Substitutions in a nanobody directed at a DUF4625 protein

The target was a DUF4625 domain-containing protein from Flavobacteriaceae.

Target sequence: MKKILILLFTVTLSLSCSNDDDSIQEEKAIVNIRLKNESDLNYKDIVVYNVDYGNLDSGEFSEYKVFEKAYRYANVKLSAQGTEYTLQPYDYVGEEPLKDGNYTYVLTLIDGNVNIELVKE

Starting nanobody, numbered sequentially along the chain: QVKLQESGGGLVQPGGSLRLSCASSVPISSISAMGWYRQAPGKQRELVAGINSAGKAYYADSVKGRFTISRDDAKNTVFLQMNSLTTEDTAVYYCNAFQDRPRFIWDYWGQGTQVTVSS

Nothing was measured in the laboratory: all structures were computed, and each effect was judged from the predicted interface.

The first mutant, N52W+K56I, was predicted to be severely damaging, and no reliable complex emerged. Both changes lay in CDR2. The binder's N52 had hydrogen-bonded to the backbone of target A29 and rested against E68, while its K56 lay on target I30 and formed a salt bridge with target D100. Tryptophan may have been too bulky, and isoleucine could not pair with an acid. The starting design remained the template.

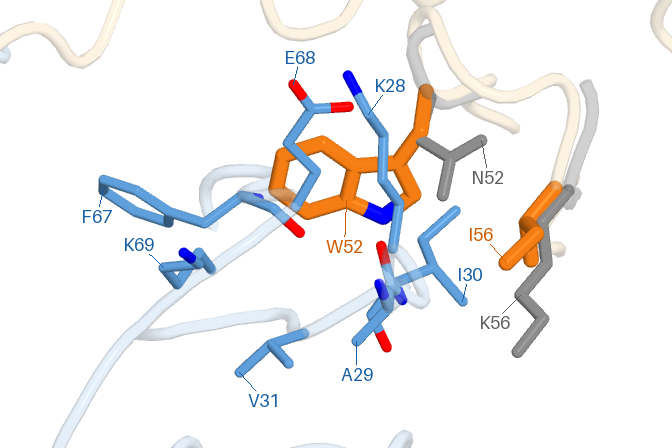
N52W+K56I laid onto the earlier pose near target K28, A29, I30 and E68, with old side chains gray, new ones orange and target residues blue. Here and below, any dashes link polar atoms that lie close in one sampled model; the text goes by what most predictions agree on, which may be fewer bonds.

With Y58N+I105M, the modelled interaction got stronger. In CDR2, Y58 had packed against target I30, N32 and N102; the smaller asparagine kept I30 and formed a hydrogen bond with N32. In CDR3, I105 had touched target V47, whereas methionine lay against N50. Pairing amide with amide may have helped, though the two changes were not separated. This mutant became the template.

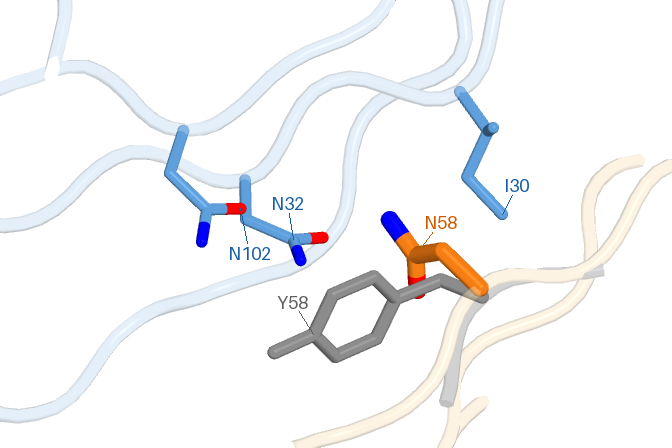
Y58N with target I30, N32 and N102.

A57T+D100E ranked far lower and could not be placed on the target with confidence. The binder's A57, in CDR2, had only grazed target I30, and its D100, in CDR3, had no consistent partner. Such sparse contacts did not explain the result.

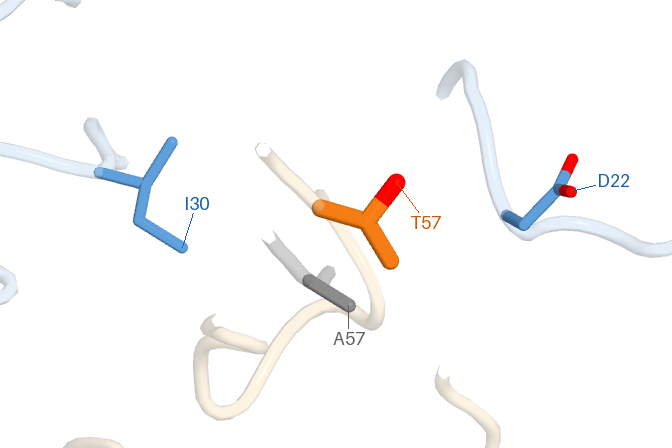
A57T with target D22 and I30.

N52D+F98M brought a large predicted loss, leaving the binding mode unresolved. Aspartate has nearly the shape of asparagine, but it lacks the amide hydrogens that may have bonded to the backbone of target A29, and it would bring negative charge near target E68. In CDR3, the ring of F98, which had packed on target V51, gave way to a flexible chain. Either change could have contributed.

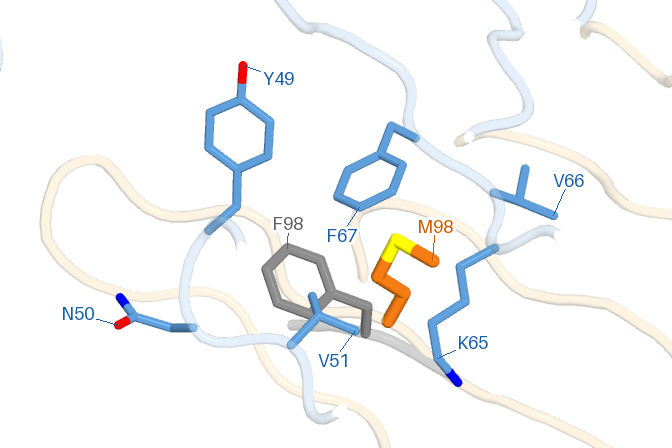
F98M laid onto the earlier pose near target V51, K65 and F67.

S32N+D107Q was predicted to be strongly damaging, with no dependable structure for the complex. In CDR1, S32 had sat against target E68. In CDR3, D107 had formed a salt bridge with target K65. Glutamine can hydrogen-bond to lysine but offers no opposite charge, a possible cause of the decline.

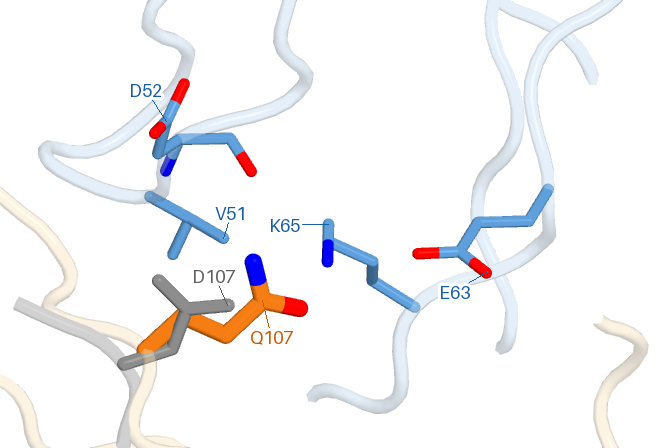
D107Q laid onto the earlier pose near target V51, E63 and K65.

For N58G+D100M, the modelled interaction became much weaker and its geometry uncertain. Glycine removed the side chain that had packed on target I30 and bonded to target N32, and may also have loosened CDR2. The binder's D100 had no stable contact to lose, so the effect of methionine there was unclear.

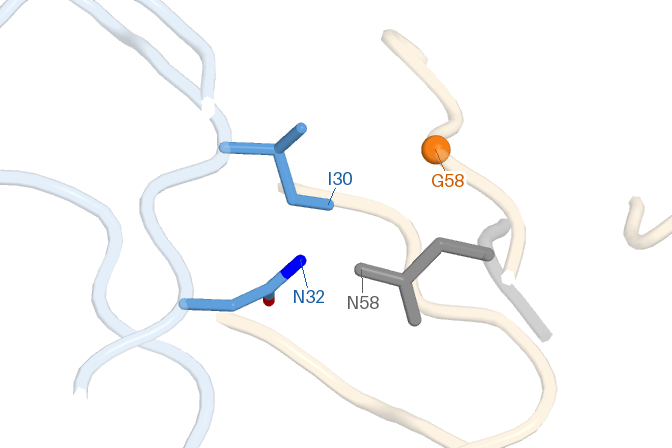
N58G with target I30 and N32.

G50Y+N58S also ranked far below the template and yielded no convincing complex. The binder's G50, in CDR2, lay just within reach of target I30 and V66, where a tyrosine ring may not have fitted. Serine at 58 remained polar but was perhaps too short to reproduce the contacts with target I30 and N32.

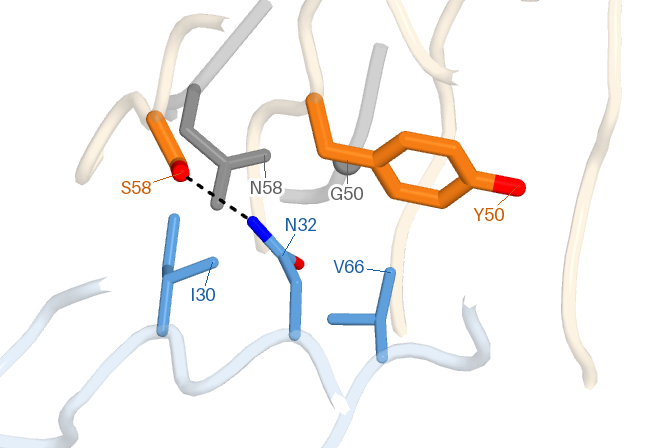
G50Y+N58S with target I30, N32 and V66.

A large predicted loss followed S53L+F98Y, whose orientation on the target was left in doubt. In CDR2, S53 had hydrogen-bonded to target K28 and E68, and its backbone also bonded to E68. Leucine would put a hydrocarbon between these charged groups without replacing the hydroxyl. Tyrosine at 98 added a polar group to the ring beside hydrophobic target V51, which might also have been costly.

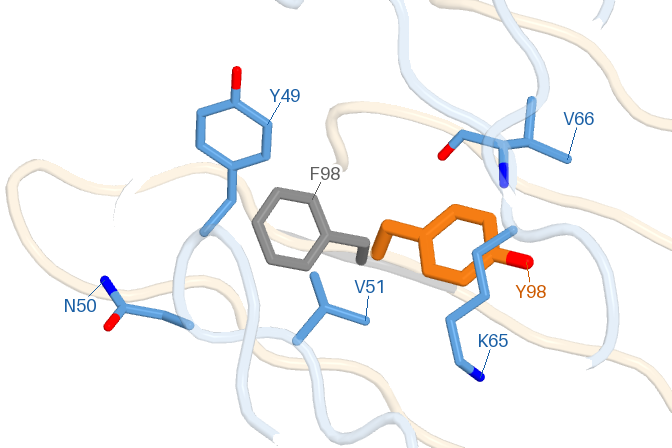
F98Y laid onto the earlier pose near target Y49, V51 and K65.

S32N+N52Y was predicted to be highly damaging and produced no trustworthy arrangement. It enlarged the binder residue beside target E68 and replaced the amide bonded to the backbone of target A29. Tryptophan, aspartate and tyrosine at 52 had now all appeared in poorly ranked mutants, suggesting a need for a compact, neutral hydrogen-bond partner, although none was tested alone.

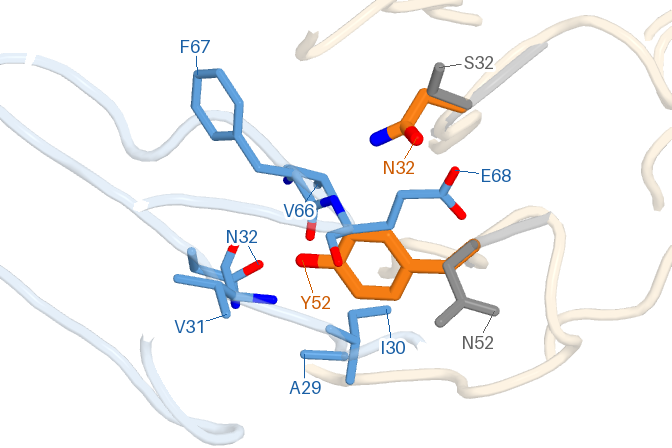
S32N+N52Y laid onto the earlier pose near target A29, I30 and E68.

G50M+K56I made the modelled interaction far weaker, and the complex was again poorly defined. Methionine added bulk where glycine had approached target I30 and V66. Isoleucine at 56 might still have packed on I30, but it gave up the salt bridge to target D100. Crowding and lost charge pairing were both plausible causes.

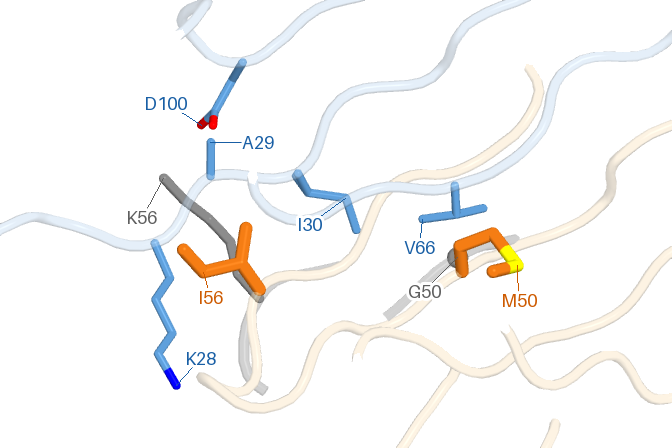
G50M+K56I laid onto the earlier pose near target I30, V66 and D100.

F98M+M105A was predicted to be advantageous. Where F98 had packed only on target V51, methionine also reached K65 and F67. Alanine at 105 gave up the packing on target N50, but its backbone hydrogen-bonded to that of target Y49. Elsewhere, the binder's K56 gained a hydrogen bond to the backbone of target K28. A flexible side chain and a small one may together have let CDR3 settle closer. The result also cast suspicion on N52D in the earlier N52D+F98M mutant. This design became the template.

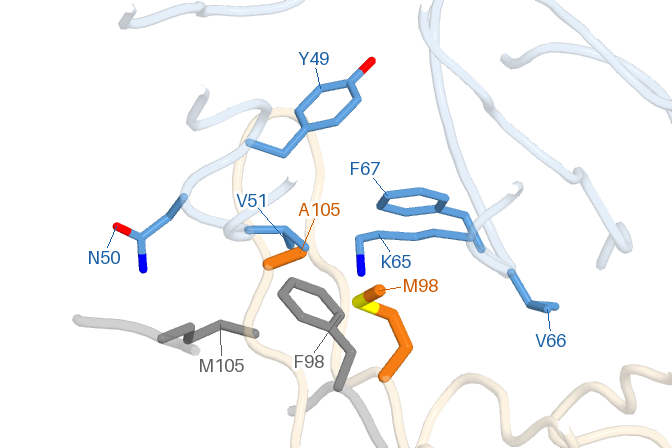
F98M+M105A with target Y49, N50, V51, K65 and F67.

S32Y+D107L ranked far lower, with no credible placement of the nanobody. Tyrosine brought a large ring to the serine's position against target E68, and leucine abolished the salt bridge with target K65. Both neutral replacements of D107 had thus accompanied steep declines, consistent with a need for its charge, though position 32 changed each time too.

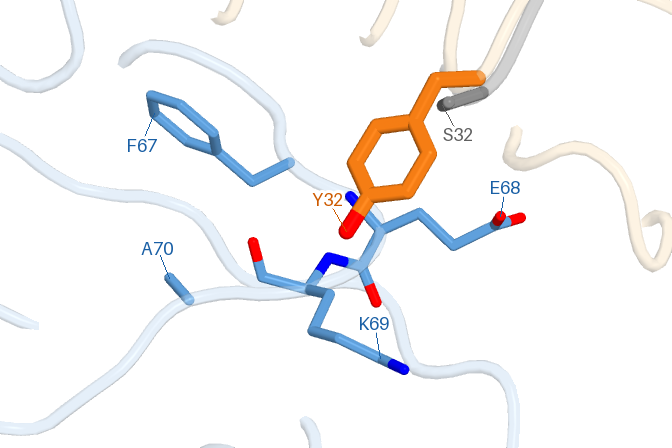
S32Y laid onto the earlier pose near target F67, E68 and K69.

G50M+R103I gave a large predicted loss and no well-defined complex. In this template, R103 of CDR3 packed on target Y92. Arginine's long, flat-ended cation suits an aromatic ring in a way that isoleucine cannot copy. However, methionine again added bulk beside target I30 and V66, so the arginine's importance remained uncertain.

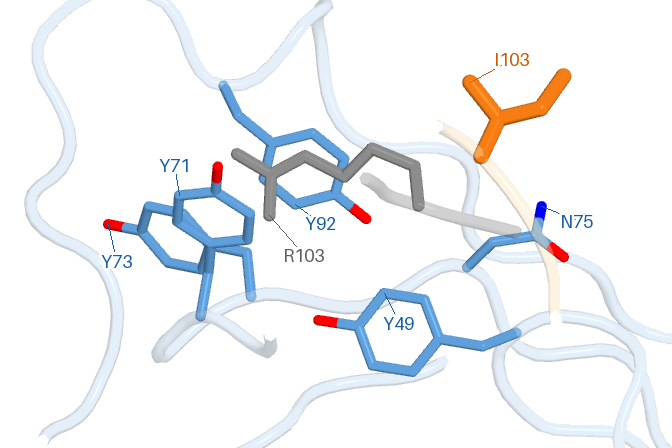
R103I with target Y49, Y71 and Y92.

The modelled interaction weakened sharply with A33K+P102T, and no secure binding mode was found. In CDR1, A33 had fitted against target V66 and F67, a hydrophobic surface probably ill suited to a long, charged lysine. P102 only brushed target Y71, but replacing a rigid proline could have altered the shape of CDR3.

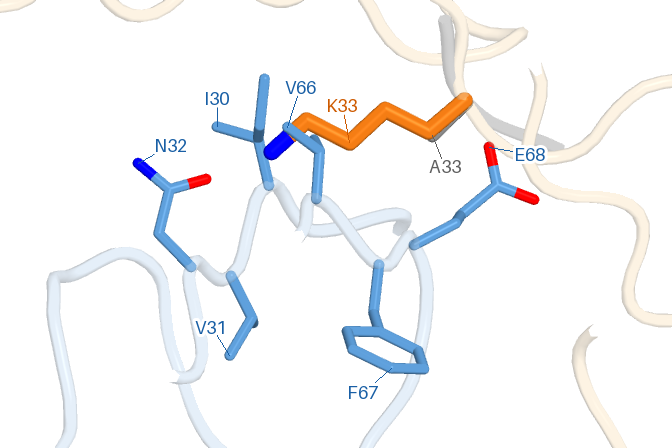
A33K laid onto the earlier pose near target V66, F67 and E68.

S32N+D100E brought a predicted gain. Asparagine at 32 kept the packing on target E68 and added a hydrogen bond to it. In this template, the binder's D100 packed on target F67 and E68 and bonded to the backbone of E68 and K69, but its charge lay close to that of E68. The longer glutamate kept those contacts without the close approach, probably easing repulsion. Framework Y37 shifted its hydrogen bond from the backbone of target Y64 to that of V66 and began packing on K65, which the binder's M98 no longer touched. Both changes had appeared in much lower-ranked mutants, so their effects seemed to depend on the accompanying change or the template. This mutant became the template.

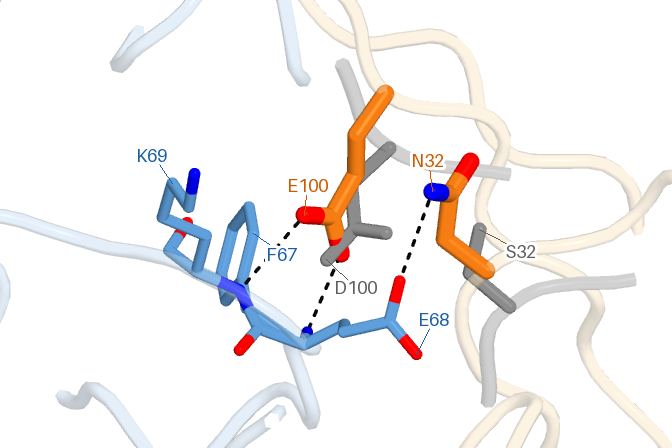
S32N+D100E with target F67, E68 and K69.

G50M+A57V was predicted to be severely damaging. Methionine did pack on target I30 and V66, while valine, like alanine, scarcely reached I30. However, the binder's A33 lost target F67, and its Y37 lost both K65 and the hydrogen bond to the backbone of V66. The added bulk may have wedged the surfaces apart, which would fit the poor ranking of every mutant that enlarged G50. The template was retained.

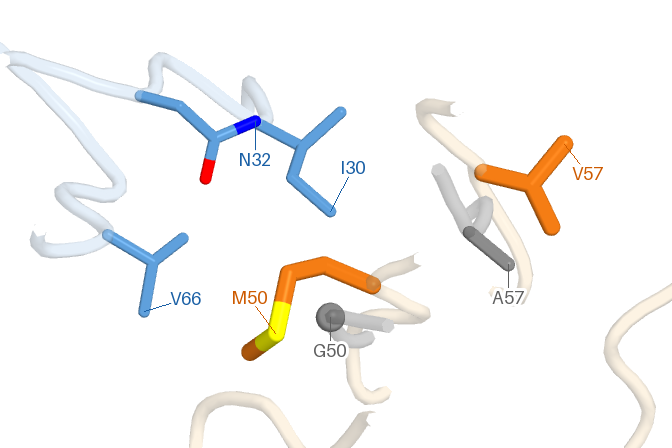
G50M+A57V with target I30, N32 and V66.

The best design carried S32N+Y58N+F98M+D100E+I105A relative to the start. It ranked far higher than the starting nanobody, and its interface was predicted with confidence.

Final sequence: QVKLQESGGGLVQPGGSLRLSCASSVPISSINAMGWYRQAPGKQRELVAGINSAGKANYADSVKGRFTISRDDAKNTVFLQMNSLTTEDTAVYYCNAMQERPRFAWDYWGQGTQVTVSS

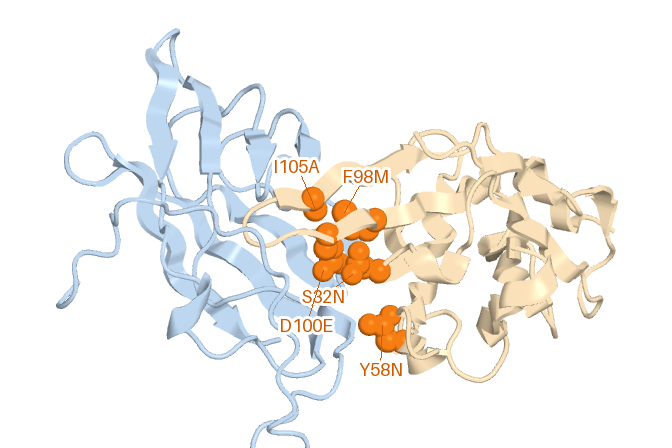
The whole final complex, with the target pale blue, the binder pale orange and side chains that differ from the start as orange spheres.

For this target, the predictions favored compact polar residues around K28, A29, N32 and E68, supplied by the binder's N32, N52, S53 and N58. They favored opposite charges at the target's charged sites, with binder K56 facing E27 and D100, D107 facing K65, and framework R45 facing E63. The target surface spanning V51 and Y64 to F67 was met by a small A33, a flexible M98 and framework Y37 and L47. In CDR3, the preferred design also used glutamate at 100 against the backbone of target E68 and K69, arginine at 103 against Y92, and alanine at 105 for backbone pairing with Y49. The predictions argued against enlarging binder G50, placing large side chains at 32, 33, 52 or 53, making 52 acidic, shortening N58, or neutralizing K56 and D107. Because every mutant combined two changes, these preferences for individual positions remained inferences.